Target, the HTH-type transcriptional repressor AcnR from Tsukamurella: MSGPARRPGRRTGSPDTKAEILAAARTAFARGGMAGTTVRAVAEAAGVDSALVHHYFGTKQQLYLAALAIPVDPEVVRAPLREAPLDDAARALLRALLTMWDGPLRDVGVAVIRTNLGGDGDPAIVRGFLLEIALAELIGRMDDGPGDGLLRANLVVAQVFGLLVSRYVVGFEPLASLSADAVVDLAAPPLQRVITGPLHPPACD

Starting design, a 76-residue minibinder: SRIEEKKERIIELLKEILPLVEEDGNPKNIGTFTGRFFFGAIAVYSPNASEKYLERLVESLEDFKAFLEEEIKEAQ

The two are predicted to dock like this:
């Protein structure tokens, strides 16, 4: 790859063109996240046709993954979420998370949370990726007609994140010392309610 | 197994990279590490991660570690 190719107008398919599309994508996703970015906007910023962006990178999700430069297999993330029965998804999710957080990566995970909460990182693009790419399958399954699957996913993330921070980062007692099984038993019912229950409680009778 | 060996290597690399990222201090590298931690941890605990995918993750982590080591060396 030779030096930069900053030119007005459309570019033909060359190695510099692919790299320029990718640079434009990184900027766009950093500013607006997955939801605030379109393939068309990336193509315009790179001076190419949208068809060329699709040719090089495929879907918007594949472009986003390429812009992050993270080797991700979307099925590794999505398959467990798709395979779990929705009626039992809260217990399955919490069991998986607590197994992970009680394992050998606990201290690394705590450090990652502290760094991102302390404002030392730029976590927005990774958090947006997680929500919009990793949880997309669950969002679709939780959507019960009025388009509320994304709101349900937000509430799931809020409850899970709050639990993880409280138990592992802050260490609130007695929560931090409970067994993983006890935590799942206590936390799964309220979490399951946001997954499959009514978002709008019944009116008082 | 070769899959379990690669999973153990990913865990080891994530632990080794953490202090390098903390020393480096660059927000972009912290962000890069955050993503690699997240997807590395998911892959380690997933029954569905192929050996080829795990190998690519190991290589990505090794490359990132070497990059940070060079950044830290050059920052003196």
């Amino acid at each position: 790859m030779s030096g930069p190719a900053r030119r007005p107008g459309r570019r033909t398919g060359s190695p510099d063109t692919k790299a320029e599309i990718l640079a434009a994508a990184r900027t766009a996703f950093a500013r607006g996240g997955m939801a605030g970015t379109t393939v068309r906007a990336v193509a315009e910023a790179a001076g190419v046709d949208s068809a060329l962006v699709h040719h090089y990178f495929g879907t918007k999700q594949q472009l986003y993954l390429a812009a992050l430069a993270i080797p991700v297999d979307p099925e590794v993330v999505r398959a467990p979420l798709r395979e779990a029965p929705l009626d039992d998804a809260a217990r399955a999710l919490l069991r998986a998370l607590l197994t992970m957080w009680d394992g050998p990566l606990r201290d690394v995970g705590v450090a990652v949370i502290r760094t991102n909460l302390g404002g030392d990182g730029d976590p927005a693009i990774v958090r947006g990726f997680l929500l919009e790419i990793a949880l997309a399958e669950l969002i679709g399954r939780m959507d019960d007609g009025p388009g509320d699957g994304l709101l349900r996913a937000n509430l799931v993330v809020a409850q899970v994140f709050g639990l993880l921070v409280s138990r592992y980062v802050v260490g609130f007692e007695p929560l931090a010392s409970l067994s993983a099984d006890a935590v799942v038993d206590l936390a799964a019912p309220p979490l399951q309610r946001v997954i499959t229950g009514p978002l709008h409680p019944p009116a008082c009778d | 197994s070769r899959i379990e060996e690669k999973k153990e290597r990913i865990i080891e690399l994530l632990k080794e990279i953490l202090p390098l990222v903390e020393e480096d201090g660059n927000p972009k590298n912290i962000g890069t590490f955050t993503g690699r931690f997240f997807f590395g941890a998911i892959a380690v605990y997933s029954p569905n991660a192929s050996e080829k995918y795990l190998e690519r993750l190991v290589e990505s982590l090794e490359d990132f570690k070497a990059f940070l080591e060079e950044e830290i060396k050059e920052a003196q």

The site on AcnR is largely hydrophobic. Binder helix 1 lies against target P104, L105 and V108. Helix 2 presents several aromatic side chains to a surface that includes target I70, M100 and V112, and helix 3 meets the target loop around P71.

All structures and binding effects here are computed, and only experiments could confirm them. Each mutant is built from and compared with the reference, the best design so far.

## Mutant 1: R36Y

What would you expect if the binder carried R36Y in helix 2?

Result: Expect stronger binding. The arginine hydrogen-bonds to the backbone of target A69, whereas the tyrosine rests against I70, suggesting that a ring suits this nonpolar loop. Binder F38 also trades target L130 for V126 and F129. This mutant becomes the reference.

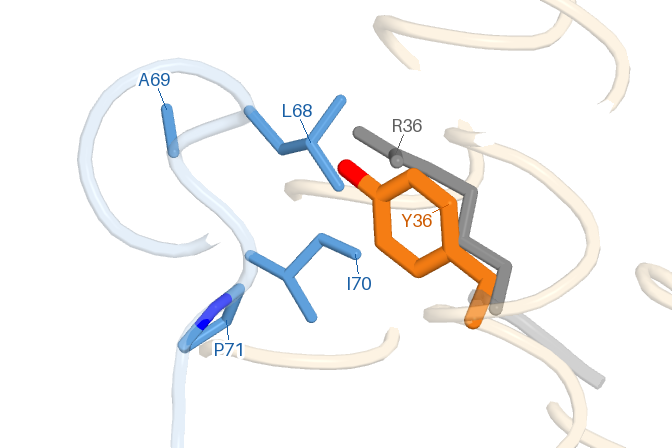
R36Y, with the old side chain in gray, the new in orange and target L68 to P71 in blue. Here and below, any dashes link polar atoms that lie close in one sampled model; the discussion ignores those that don't recur across predictions.

## Mutant 2: F37L and Y53H

Is there any binding benefit from F37L in helix 2 with Y53H in helix 3?

Result: None; the pair is a large predicted liability. In the reference, binder F37 covers target V108, G109 and V112, while Y53 lies along the P71 loop. The mutant cannot be placed reliably, so its contacts offer no explanation, and neither substitution can be singled out.

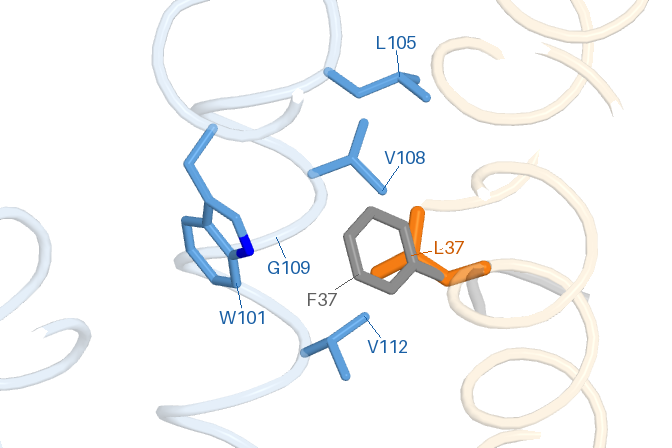
F37L overlaid on the reference pose, near target V108, G109 and V112.

## Mutant 3: I30P and I42A

Claim: I30P with I42A, both in helix 2, improves on the reference. Agree or disagree?

Result: Agree, it is predicted to bind better. Proline keeps the isoleucine's contact with target D120 but gives up T115. Binder I42 touches target V77 and F129, whereas alanine only grazes V76 and V77.

Meanwhile, binder Y36 and S60 gain hydrogen bonds to the target A69 backbone, and F38 reaches I125. Smaller side chains may let the binder settle more closely, though the credit cannot be divided. Both substitutions join R36Y in the reference.

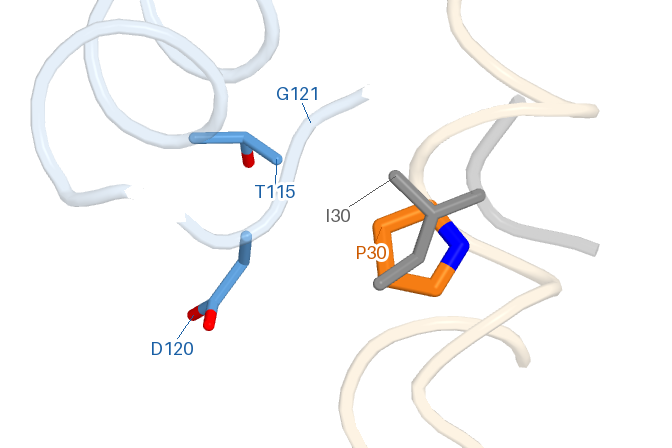
I30P beside target T115, D120 and G121.

## Mutant 4: L14G and R56A

Does L14G in helix 1 with R56A in helix 3 weaken or strengthen the association?

Result: The pair is predicted to weaken it greatly. Binder L14 normally meets target L105, and R56 meets P71, but the mutant yields no trustworthy bound structure. Losing either side chain could matter, as could glycine's tendency to destabilize helices.

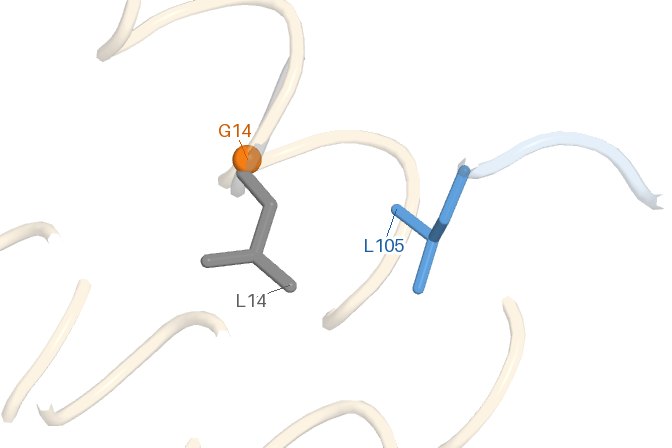
L14G overlaid on the reference pose, beside target L105.

## Mutant 5: F33Y

What would you expect from F33Y in helix 2?

Result: Expect much weaker binding. Both rings touch target V108 and V112, so the direct contacts do not explain the drop. The added hydroxyl may be poorly accommodated beside these valines, and nearby binder L18 loses contact with V108.

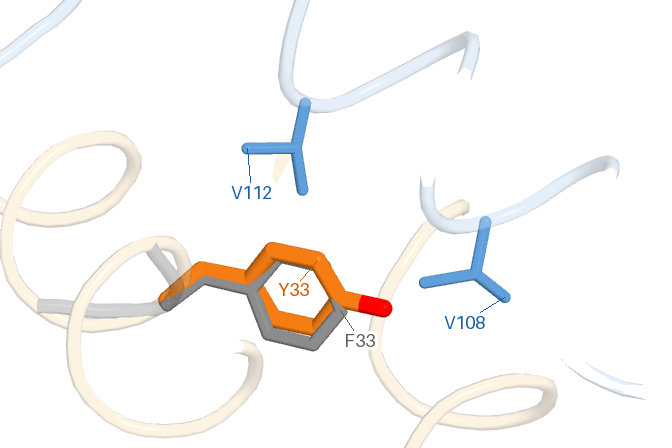
F33Y beside target V108 and V112.

## Mutant 6: S60T

Does S60T in helix 3 bring any binding benefit?

Result: No, it is a predicted liability. Threonine still touches target P71 but lacks serine's hydrogen bond to the A69 backbone, and binder Y36 loses its bond to A69 too. The extra methyl group may disturb a close fit against the loop.

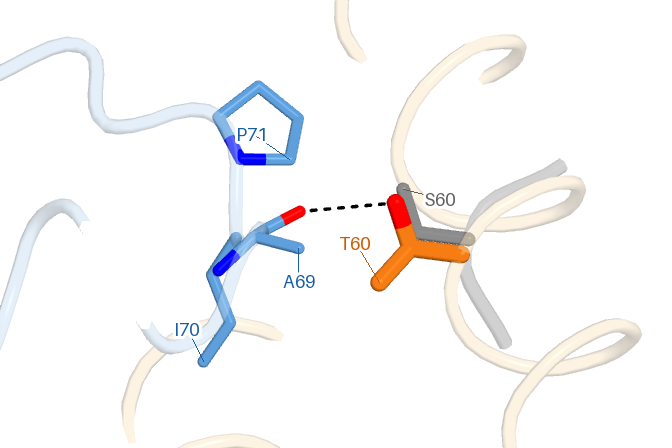
S60T beside target A69, I70 and P71.

## Mutant 7: F39L

Claim: F39L in helix 2 makes a better binder than the reference. Agree or disagree?

Result: Disagree; modelled binding is worse. Phenylalanine spans target L65, I70, V72, V77, F129 and I133. Leucine reaches only I70, V72 and F129, probably leaving this hydrophobic pocket underfilled.

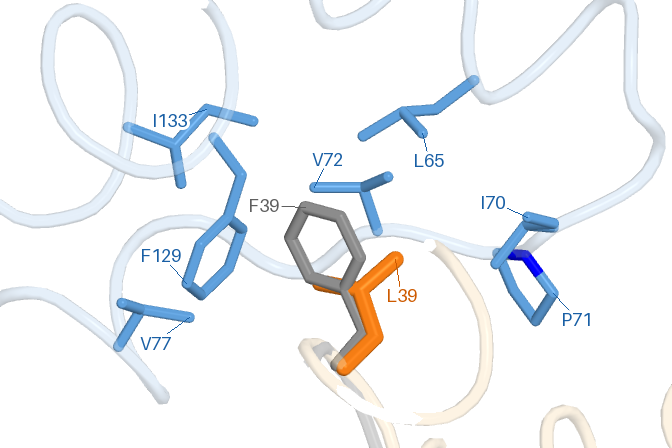
F39L among target L65, I70, V72, V77, F129 and I133.

## Mutant 8: G31N and F33I

Do G31N and F33I, both in helix 2, weaken or strengthen the association?

Result: They sharply weaken it in the prediction. Where glycine makes little contact, asparagine hydrogen-bonds to target Y64 and the D122 backbone. Isoleucine, however, loses the phenylalanine's contact with target V108 and only brushes V112. Lost packing may outweigh the new bonds, although crowding by asparagine could also contribute.

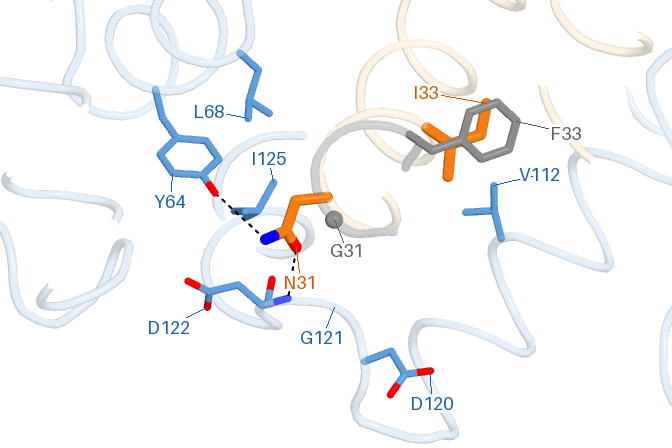
G31N and F33I with target Y64, V112, D122 and I125.

## Mutant 9: Y53N

What would you expect from Y53N in helix 3?

Result: Expect far weaker binding. In the reference, tyrosine lies across target P71, V72, D73 and V76 and hydrogen-bonds to the backbones of P71 and D73. Asparagine touches only P71 and V72 and makes neither bond, apparently too short to replace it. Binder Y36 and F39 also lose target I70.

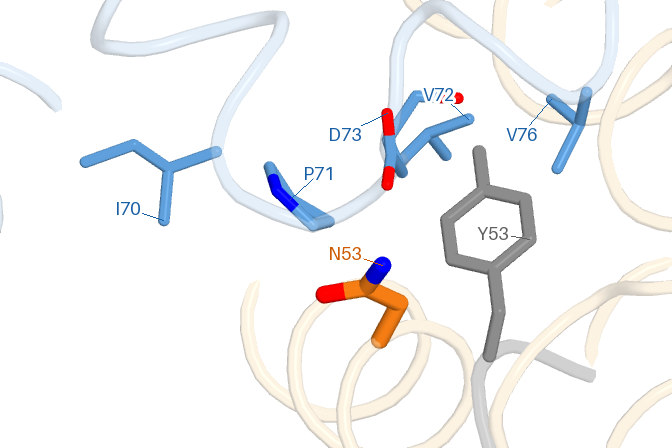
Y53N beside target P71, V72, D73 and V76.

## Mutant 10: K15R and F39L

Is there any benefit from combining K15R in helix 1 with F39L?

Result: None; the computed penalty is large. Arginine keeps lysine's hydrogen bond to the target P104 backbone but no longer nestles against that proline, and leucine again reaches less of its pocket. F39L alone costs less, which suggests that K15R adds harm, at least in this combination.

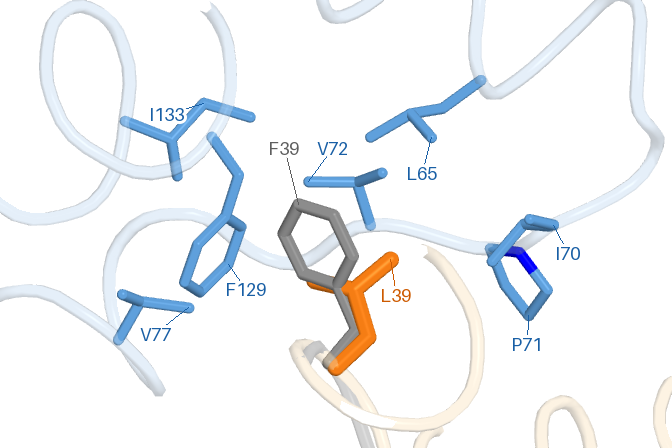
F39L in the double mutant, among target L65, I70, V72, V77, F129 and I133.

## Mutant 11: Y53L

Claim: Y53L binds better than the reference. Agree or disagree?

Result: Disagree; it is predicted to bind far worse. Leucine touches target P71 and D73 but loses V72, V76 and both backbone hydrogen bonds. Hydrophobicity alone seems insufficient along this loop.

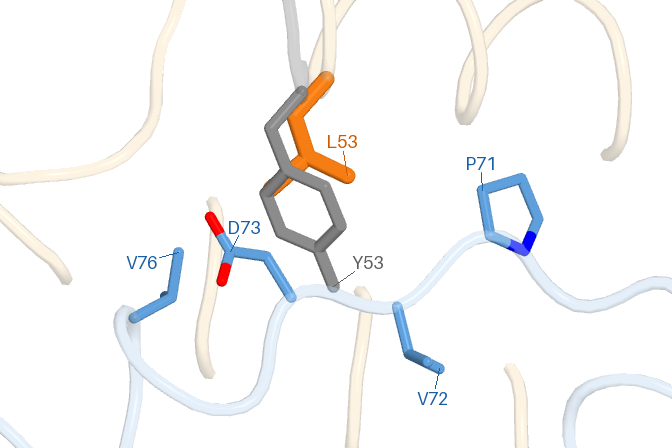
Y53L beside target P71, V72, D73 and V76.

## Mutant 12: P30F and Y53W

Does P30F with Y53W weaken or strengthen the association?

Result: The modelled association is much weaker. At binder position 30, phenylalanine exchanges proline's contact with target D120 for V112 and T115. Tryptophan covers target P71 to D73 but loses V76 and both of tyrosine's hydrogen bonds. That loss echoes Y53N and Y53L, though P30F may share the blame.

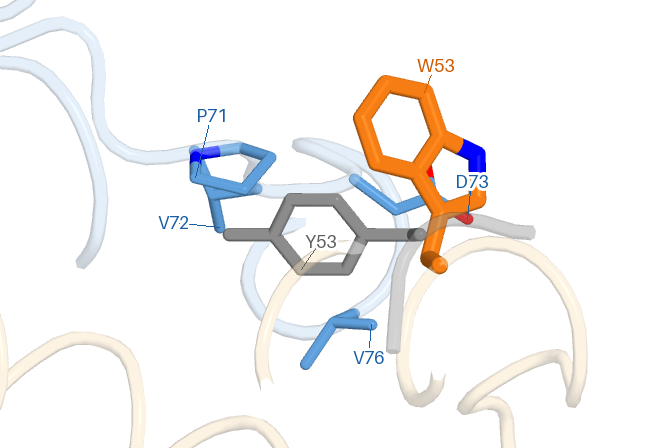
Y53W beside target P71, V72, D73 and V76.

## Mutant 13: Y36W and F37Y

What would you expect from Y36W with F37Y in helix 2?

Result: Expect much weaker binding. In the reference, binder Y36 engages target A69 and I70, and F37 lies over V108, G109 and V112. The bulkier side chains may not fit, but without a dependable model of the complex the cause remains open.

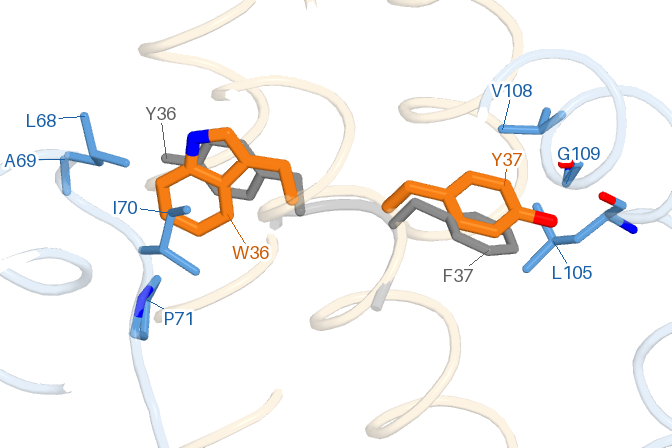
Y36W and F37Y overlaid on the reference pose, near target A69, I70, V108 and G109.

## Mutant 14: F39Y

Is there any binding benefit from F39Y in helix 2?

Result: Neither benefit nor harm is predicted, so the reference stands. Tyrosine keeps all of phenylalanine's target partners except V77. Set beside F39L, this suggests that the pocket needs the ring's reach and tolerates a hydroxyl.

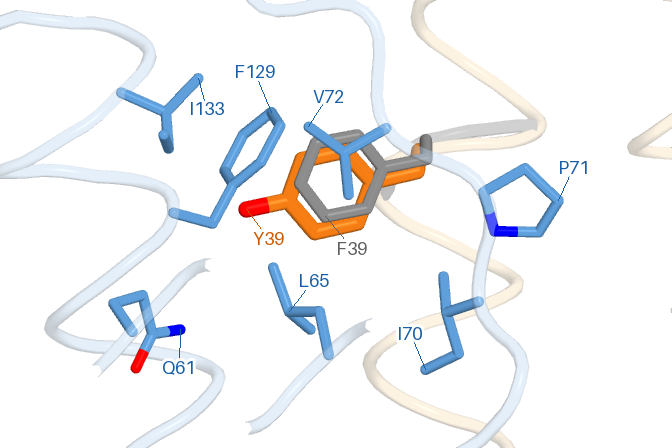
F39Y among target L65, I70, V72, F129 and I133.

## Mutant 15: N48Q and L57M

Claim: N48Q in a binder loop with L57M in helix 3 improves binding. Agree or disagree?

Result: Disagree; predicted binding is about equal, and neither substitution is kept. Glutamine reaches target A79, which asparagine only skims, and methionine touches P71 as leucine does. Binder Y53 loses its hydrogen bond to target D73, so that bond alone appears dispensable.

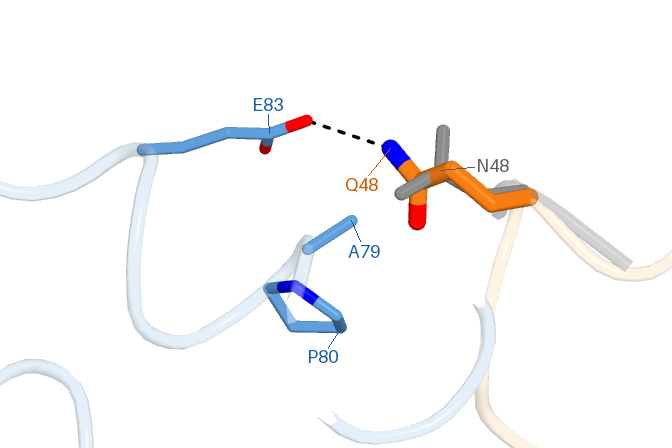
N48Q beside target A79, P80 and E83.

## What AcnR wants from a binder

The best design is mutant 3, which carries I30P, R36Y and I42A and is predicted to bind far better than the start: SRIEEKKERIIELLKEILPLVEEDGNPKNPGTFTGYFFFGAAAVYSPNASEKYLERLVESLEDFKAFLEEEIKEAQ

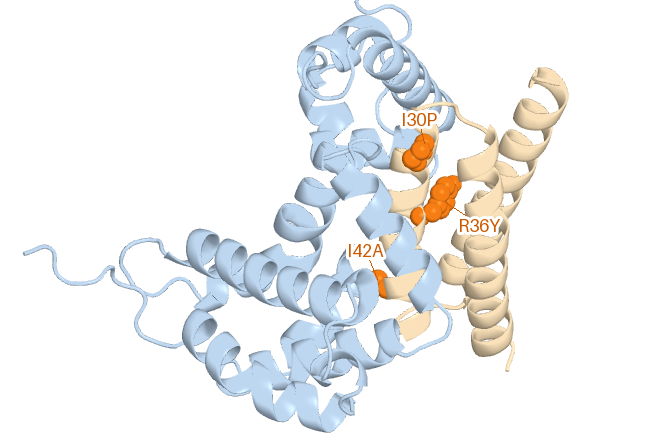
The final complex, with the target pale blue, the binder pale orange and the substituted side chains as orange spheres.

The predictions favor an aromatic face on binder helix 2: F33 and F37 against target V108 and V112, Y36 against I70, F38 against I125, V126 and F129, and phenylalanine or tyrosine at position 39 in the hydrophobic pocket. The compact binder residues P30 and A42 are favored as a pair.

On either side, the preferred design sets binder L14 and K15 against target L105 and P104, and uses Y53 and the small S60 to hydrogen-bond to the backbone of the target's A69 to D73 loop. Binder positions 48 and 57 tolerate the conservative changes tried.

The predictions argue against shrinking binder position 39 to leucine, adding a hydroxyl at 33, branching at 60 or replacing Y53. Even similar side chains need judging by site: the same added hydroxyl appears harmless at 39 and very costly at 33.